Reshaping a minibinder against penicillinase repressor

The target is penicillinase repressor from Enterococcus, or possibly one domain of it: MRSLTRKELEILSVFWKNPTKELYVKDVIQSATKLNKNTVPVVIKKLADEGFLKPSSVQKVGKTFAQYYLANVSEDEYIASQFSRKGRQNLFAAFIQKDAKKEELEDLAELLQKKLEQLNEE

The starting design is a 72-residue minibinder: MSLEERILEKLNEVQKEFPSFVEDLADGDDIDVDSAIDMIKKIIKTSKDKNEKEMAKELLELFEEYKKELEQ

Computed backbone of the complex, before any changes:
């Protein structure tokens, strides 16, 4: 997965704030106020063409129609893709050793146990 | 069913079968009626897919009717 530009990340971050909410171009322009409004449609098109965004539905907006989008790549998936496998393992180990609270460790242990059981099933 | 509802239903149908068609109409922006008519005419002339051309012709009729409705 390629690294995104600052403009691309700013736009995709608007979708990541509410990942289940469909947005169209003017929703993104309203949220990404530091970007030139003429840049936003171009970047949305590029992100959709490359699979970072996906078209969701077409809706009526006033007298026009709009293509709505959803993020097709989660923030966690993108961030994980920017690290090597070793880098991801080191970050995870550091979280466990230095930052994780007991409840977080208990949740992770349950997830790990469920995944190991899944992998051992025939 | 209203003309607007017919257009919306058809756009979502076209999106399902030809995803890039609707994205090209919008070009990352909203779908303006006059711009959509111009783009649909280009697709009819240049497309090599018979189903895409047929759907484009159906959309064109709906958008042209909608344009007339808006001018009233």
């Amino acid at each position: 997965m390629r690294s995104l530009t600052r403009k691309e990340l700013e736009i995709l971050s608007v979708f990541w704030k509410n990942p289940t909410k469909e947005l169209y171009v003017k929703d993104v322009i309203q949220s990404a106020t530091k970007l030139n409004k003429n840049t936003v449609p171009v970047v949305i098109k590029k992100l959709a063409d490359e699979g970072f965004l996906k078209p969701s539905s077409v809706q009526k907006v006033g007298k026009t129609f709009a293509q709505y989008y959803l993020a097709n790549v989660s923030e966690d998936e993108y961030i994980a893709s920017q690290f090597s496998r070793k880098g991801r393992q080191n970050l995870f180990a550091a979280f466990i050793q230095k930052d994780a609270k007991k409840e977080e460790l208990e949740d992770l242990a349950e997830l790990l146990q469920k995944k190991l059981e899944q992998l051992n099933e025939e | 069913m209203s003309l607007e509802e017919r257009i919306l239903e058809k756009l979502n149908e076209v999106q399902k079968e030809f995803p890039s068609f609707v994205e090209d109409l919008a070009d990352g922006d909203d779908i303006d009626v006059d711009s959509a008519i111009d783009m649909i005419k280009k697709i009819i002339k240049t497309s090599k897919d018979k189903n895409e051309k047929e759907m484009a012709k159906e959309l064109l009729e709906l958008f042209e009717e909608y344009k007339k409705e808006l001018e009233q």

The site spans the target's strands from Pro55 to Tyr69 and nearby helical residues, including Lys26, Lys45 and Asp49. The binder's first helix lies across target Val58 and Phe65, its second helix faces Lys45 and Asp49, and a loop and its fourth helix also meet Phe65. All structures and effects on binding here are a model's predictions, not measurements. Each trial alters the best design so far, called the incumbent.

Trial 1 puts tyrosine in place of binder Asp30, and predicted affinity comes out ahead of the starting design's. This loop residue gives up a salt bridge with target Lys26 to lie against target Tyr24, Val25, Val61, Thr64 and Ala66, while binder Ile31 gains a hydrogen bond from its backbone to Thr64. This largely nonpolar patch seems to suit a ring better than a carboxylate. The swap is kept.

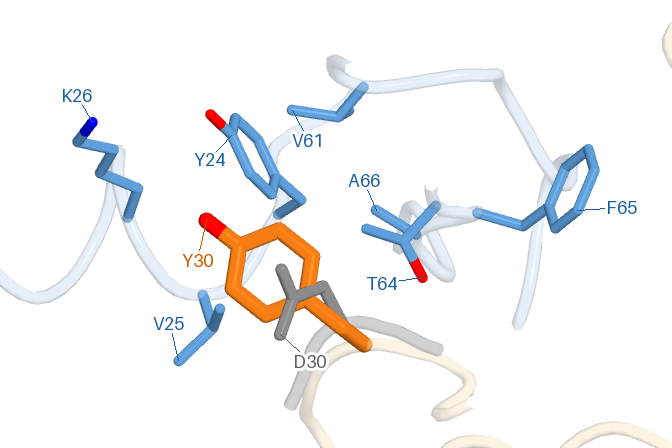
Tyrosine (orange) in place of binder Asp30 (gray), with target residues in blue, including Tyr24, Lys26 and Thr64. Each close-up shows one of several predicted models, with close polar atoms joined by dashes; the discussion ignores those that don't recur across predictions.

Trial 2 tries lysine in place of binder Gln15: probably far looser than the incumbent, the model predicts. The glutamine, on the first helix, rests on target Pro55 and hydrogen-bonds to target Gln67. The variant cannot be placed reliably, so the cause is a guess, but lysine is longer, charged and unable to accept a hydrogen bond as an amide can.

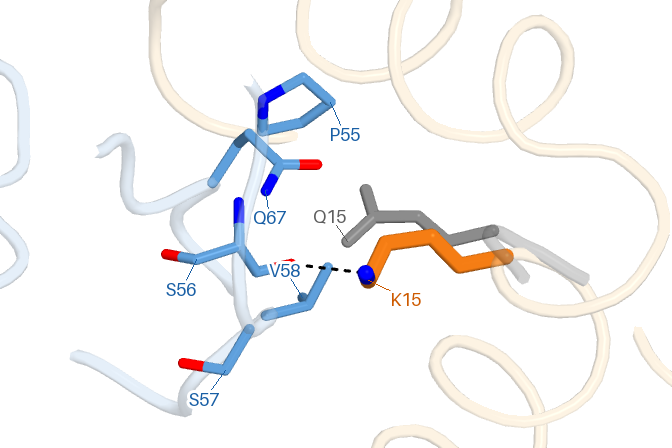
Lysine in place of binder Gln15, with target Pro55 through Val58 and Gln67.

In trial 3, with phenylalanine in place of binder Gly28, the design is expected to prove a far inferior binder. The loop glycine only grazes target Val25, Pro41, Ile44, Lys45 and Tyr69. No dependable complex emerges for the variant, and a plausible inference is that the loop passes too near the target to admit a ring.

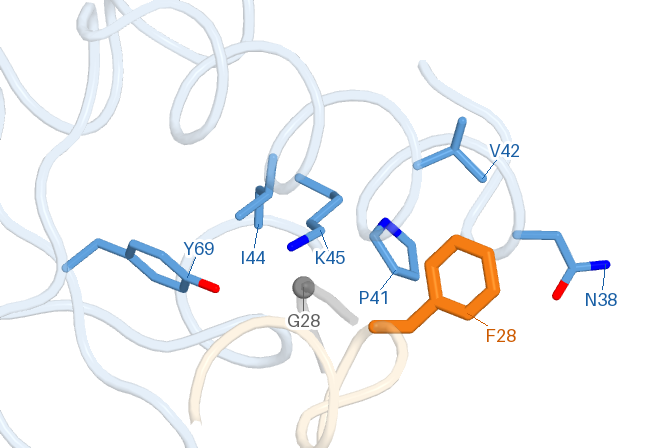
Phenylalanine in place of binder Gly28, laid onto the earlier design's pose near target Pro41, Ile44, Lys45 and Tyr69.

Trial 4 combines serine in place of binder Asp24 with phenylalanine in place of binder Leu70. By the model's reckoning, this binds more weakly than the incumbent. Serine forfeits the second helix's salt bridge with target Lys45, and binder Glu23 loses touch with target Pro55 and Asp49. On the fourth helix, phenylalanine meets target Lys63 as leucine does. The lost bridge is the natural suspect, though neither swap is tested alone.

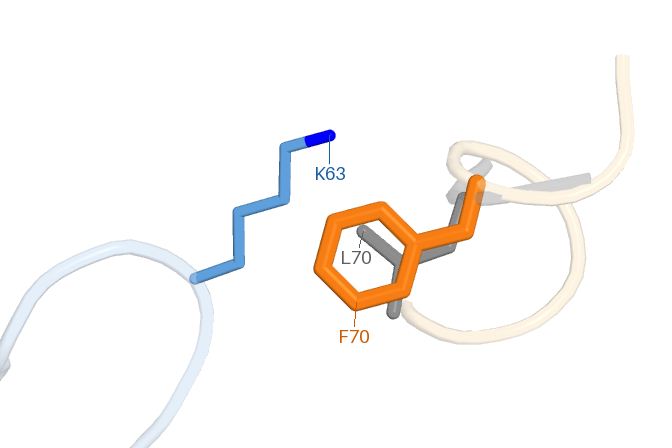
Phenylalanine in place of binder Leu70, beside target Lys63.

Trial 5 puts isoleucine in place of binder Tyr30, and modelled engagement of the target stays about the same. Of the tyrosine's partners, isoleucine retains only target Thr64, and binder Leu8 slips off target Lys60. The ring's broad coverage therefore appears dispensable. Tyr30 stays in the incumbent.

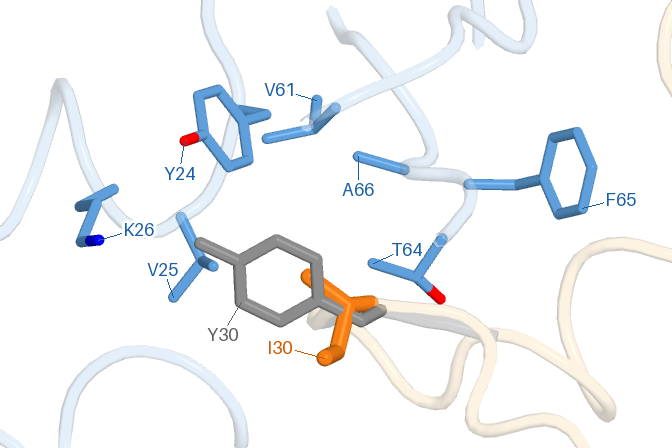
Isoleucine in place of binder Tyr30, with target Tyr24, Val61, Thr64 and Ala66.

Trial 6 has asparagine in place of binder Gln15, and its computed affinity falls behind the incumbent's. The shorter amide bonds to the backbone of target Ser56 and gives up target Pro55 and Gln67. Contacts also shift on the second helix, bringing binder Asp24 near the like charge of target Asp49. Since the amide is preserved, reach seems to matter as well as chemistry.

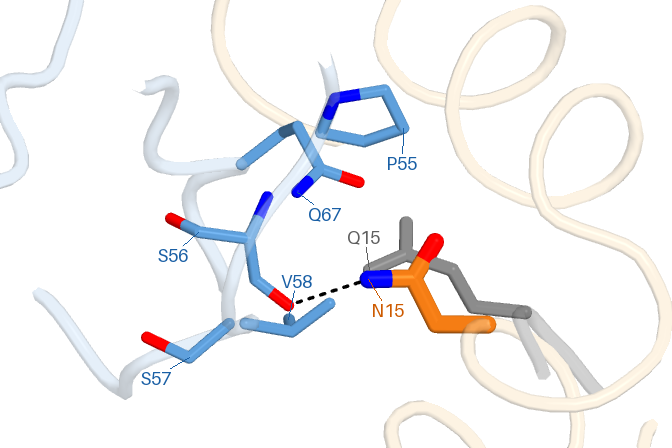
Asparagine in place of binder Gln15, with target Pro55, Ser56 and Gln67.

Trial 7 tries phenylalanine in place of binder Tyr30: in the prediction, probably indistinguishable from the incumbent. Without its hydroxyl, the ring keeps target Thr64 and Ala66 but leaves Tyr24, Val25 and Val61. Among other shifts, binder Asp29 gains a backbone hydrogen bond with target Gln67, while binder Leu70 leaves target Lys63. The hydroxyl looks optional, but the incumbent stands.

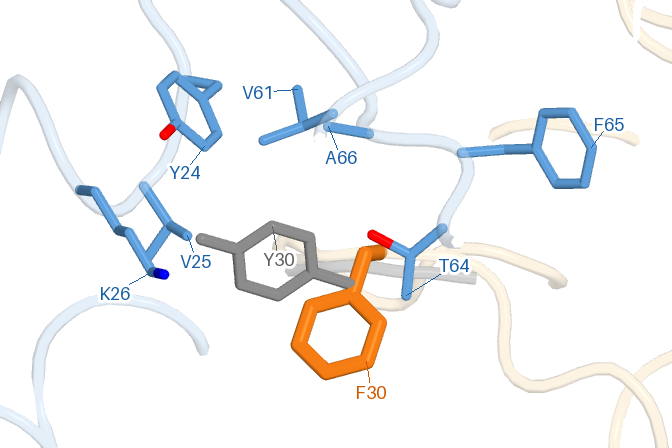
Phenylalanine in place of binder Tyr30, with target Tyr24, Val25, Thr64 and Ala66.

In trial 8, with glutamate in place of binder Val22 and leucine in place of binder Tyr30, the design is predicted to be an inferior binder. Leucine retains the tyrosine's partners except target Val25. On the second helix, valine lightly brushes target Val58 and Gln67, whereas glutamate presses against Val58. A charge beside that nonpolar side chain may be costly, although the paired swaps leave the blame unsettled.

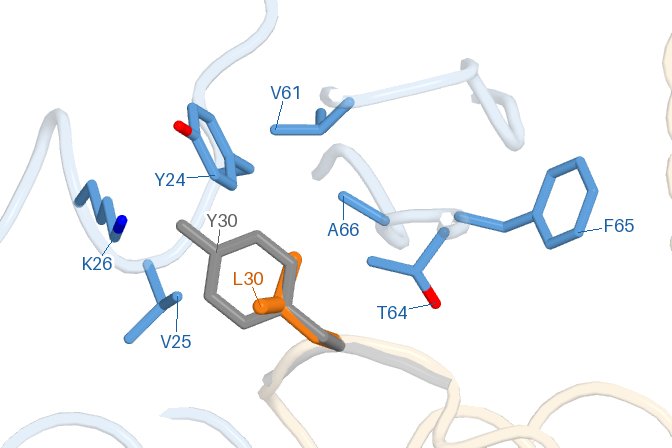
Leucine in place of binder Tyr30, with target Tyr24, Val61, Thr64 and Ala66.

Trial 9 pairs glutamate in place of binder Leu11 with phenylalanine in place of binder Gln15. The model rates it a far weaker binder than the incumbent and finds no trustworthy arrangement for it. Leu11 normally covers target Val58 and Phe65, a greasy setting for a carboxylate, and phenylalanine cannot reproduce the hydrogen bond to target Gln67. Either swap, or both, could be responsible.

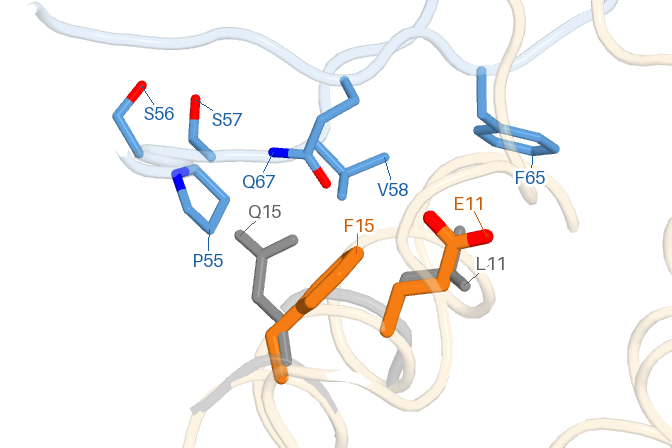
Glutamate in place of binder Leu11 and phenylalanine in place of Gln15, laid onto the earlier design's pose near target Val58, Phe65 and Gln67.

Trial 10 puts tryptophan in place of binder Glu23, and predicted engagement persists essentially unchanged. The glutamate, on the second helix, touches target Pro55 but sits near the negative charge of target Asp49. Tryptophan hydrogen-bonds to Asp49 and lies against target Lys45, Pro55 and Gln67. However, binder Asp24 now approaches Asp49, and binder Leu8, Asp29 and Leu70 lose some packing. Gains and losses may cancel, and the swap is not kept.

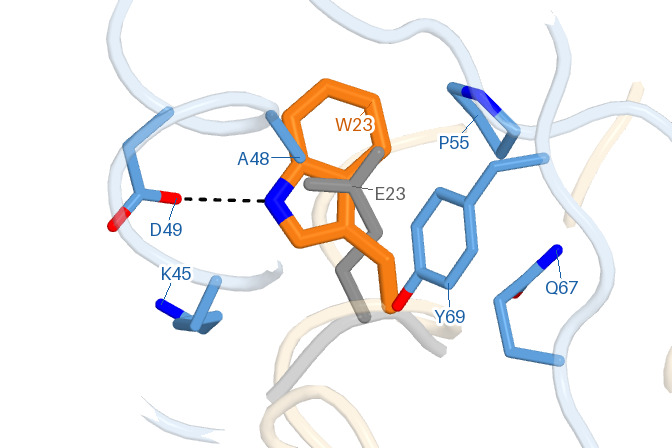
Tryptophan in place of binder Glu23, with target Lys45, Asp49, Pro55 and Gln67.

Trial 11 puts glycine in place of binder Glu23, and computed affinity comes out ahead of the incumbent's. Glycine removes the charge beside target Asp49 and only skims target Lys45, Gln67 and Tyr69. Binder Gln15 now settles against target Ser57 and Val58 and bonds to the Ser57 backbone, though some packing on target Lys60 and Pro41 goes. Tryptophan also removes this charge, so the benefit may depend on leaving room for closer seating. Gly23 is carried forward.

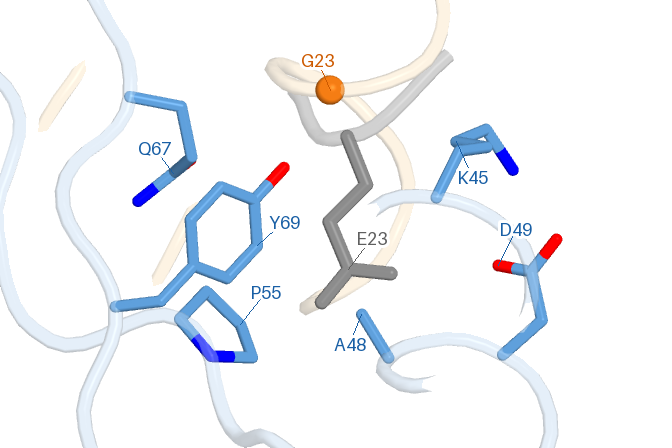
Glycine in place of binder Glu23, with target Lys45, Asp49, Gln67 and Tyr69.

Trial 12 tries lysine in place of binder Asn12 with asparagine in place of binder Gly23: probably looser than the incumbent, as modelled. On the first helix, lysine loses the asparagine's hydrogen bond to the backbone of target Val58. The new Asn23 touches target Pro55 and bonds to target Tyr69, while binder Gln15 moves its backbone partner from target Ser57 to Val58 and loses packing. Either swap could be disturbing the fit along the strand.

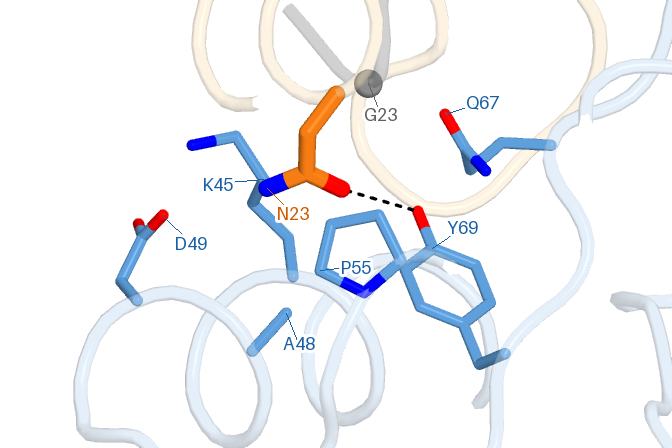
Asparagine in place of binder Gly23, with target Asp49, Pro55 and Tyr69.

In trial 13, with lysine in place of binder Gln15, now alongside Gly23, the design is expected to prove a far inferior binder. The glutamine here nestles among target Pro55, Ser57, Val58 and Gln67, bonding to Gln67 and the Ser57 backbone. The variant has no convincing placement, perhaps because lysine cannot sustain that network.

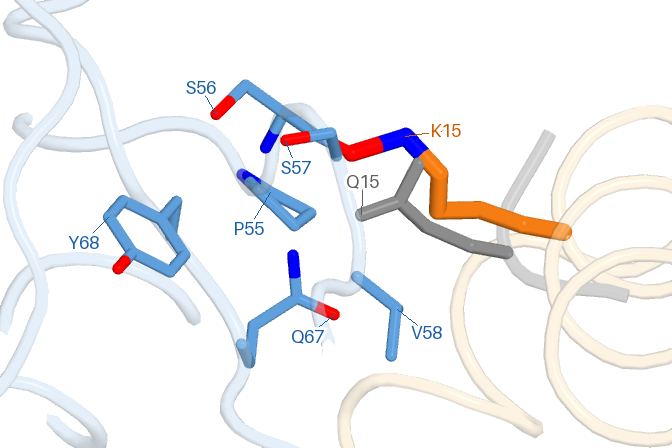
Lysine in place of binder Gln15, with target Pro55 through Val58, Gln67 and Tyr68.

Trial 14 has glutamine in place of binder Asn12. By the model's reckoning, it binds about as well as the incumbent. The longer amide keeps the hydrogen bond to the backbone of target Val58, though not the packing. Binder Gly23 gains a bond from its backbone to target Gln67, while binder Gln15 lets go of target Pro55 and Ser57. Either amide seems to serve, and Asn12 stays.

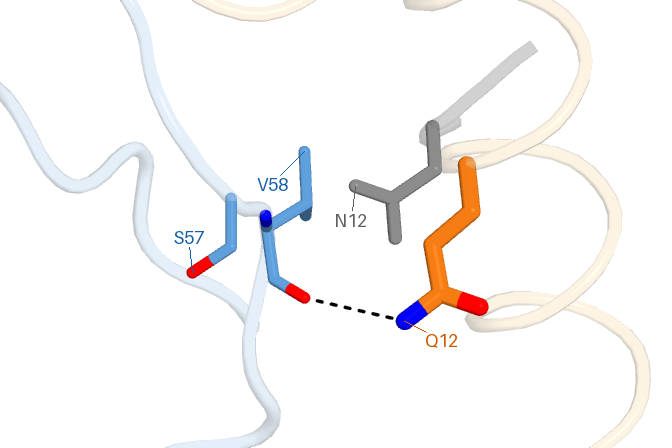
Glutamine in place of binder Asn12, with target Ser57 and Val58.

Trial 15 combines threonine in place of binder Asp27 with lysine in place of binder Glu65, and modelled engagement intensifies. Neither position, in the loop and fourth helix respectively, makes lasting contact with the target before or after, so contacts do not explain the gain. Effects on loop shape or on the binder's surplus negative charge are conceivable. Both swaps join the incumbent, with their separate contributions unknown.

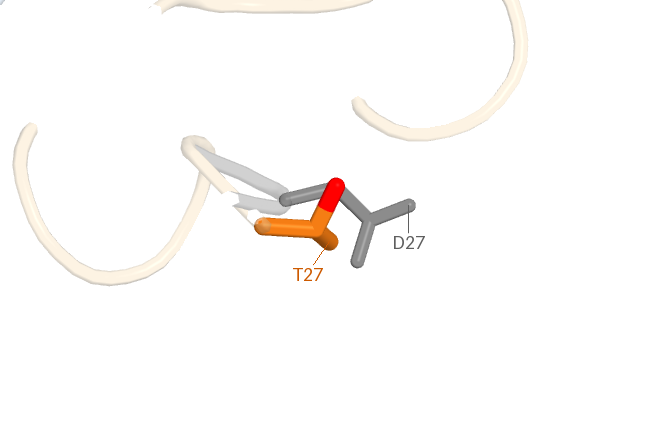
Threonine in place of binder Asp27, with no target residue near enough to be drawn.

Trial 16 puts lysine in place of binder Gln15 in this new incumbent, and predicted affinity comes out far behind. The glutamine now bonds to the backbones of target Ser56 and Ser57 as well as to target Gln67. With lysine, the model again cannot settle on a complex, which suggests a need for this amide that outlasts changes elsewhere.

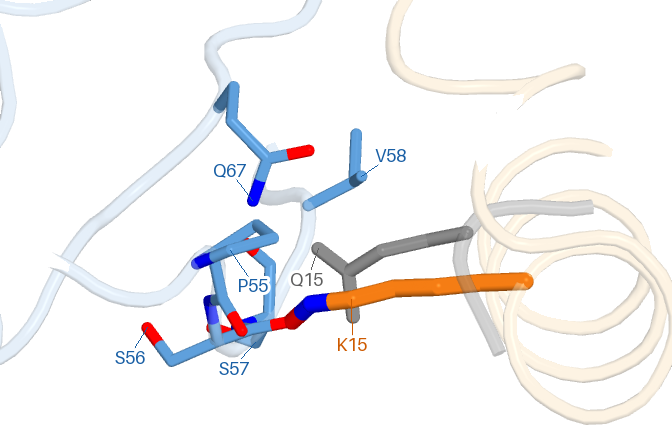
Lysine in place of binder Gln15, with target Ser56, Ser57 and Gln67.

Trial 17 tries isoleucine in place of binder Leu8: probably looser than the incumbent, by prediction. From the first helix, leucine lies against target Val58, Gln59 and Phe65. Isoleucine keeps Phe65 but trades the others for Lys60. Binder Tyr66 gains contact with Phe65, while binder Gln15 loses its hold on target Ser57. Branching nearer the backbone may fit this surface less well, and Leu8 stays.

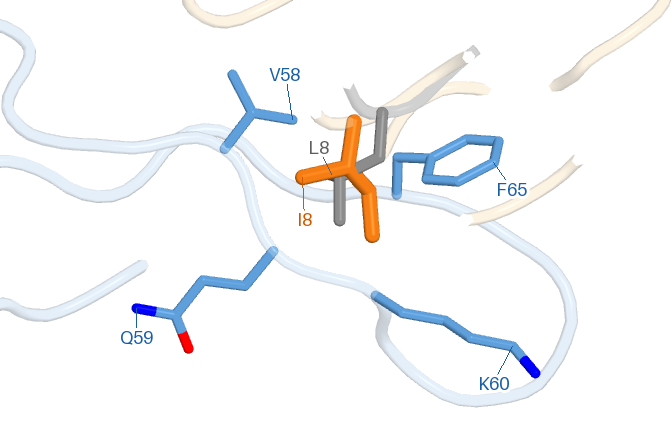
Isoleucine in place of binder Leu8, with target Val58, Gln59, Lys60 and Phe65.

The best design overall comes from trial 15. It carries Gly23, Thr27, Tyr30 and Lys65, has a confidently modelled interface, and is predicted to bind far better than the start.

Its sequence is: MSLEERILEKLNEVQKEFPSFVGDLATGDYIDVDSAIDMIKKIIKTSKDKNEKEMAKELLELFEKYKKELEQ

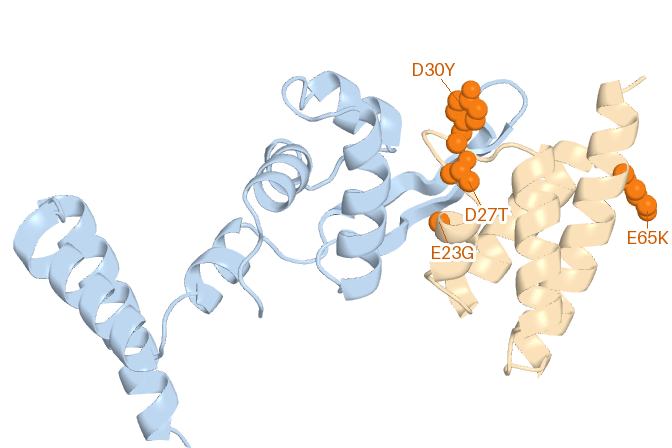
The whole final complex, with the target pale blue, the binder pale orange and side chains that differ from the start as orange spheres.

The predictions favor a nonpolar cover over target Val58 and Phe65, supplied by binder Ile7, Leu8, Leu11, Val22, Ile31 and Phe63, with leucine preferred to isoleucine at position 8. Around it they favor hydrogen bonds to the target's strands, above all from glutamine at binder position 15, along with either amide at 12 and the backbone of Ile31. Binder Glu4 and Asp24 supply acidic partners for target Lys60 and Lys45.

At binder position 30, an aromatic or hydrophobic side chain against target Thr64 is favored, with tyrosine, phenylalanine and isoleucine about equal. Glycine fares best among the residues tried at 23 and 28, and Thr27 with Lys65 helps for unclear reasons. The predictions argue against lysine or a shorter amide at 15, a bulky ring at 28, and an acid at 23 facing target Asp49. Less certainly, because the swaps come in pairs, they discourage charge at binder positions 11, 12 and 22 and giving up the Asp24 salt bridge.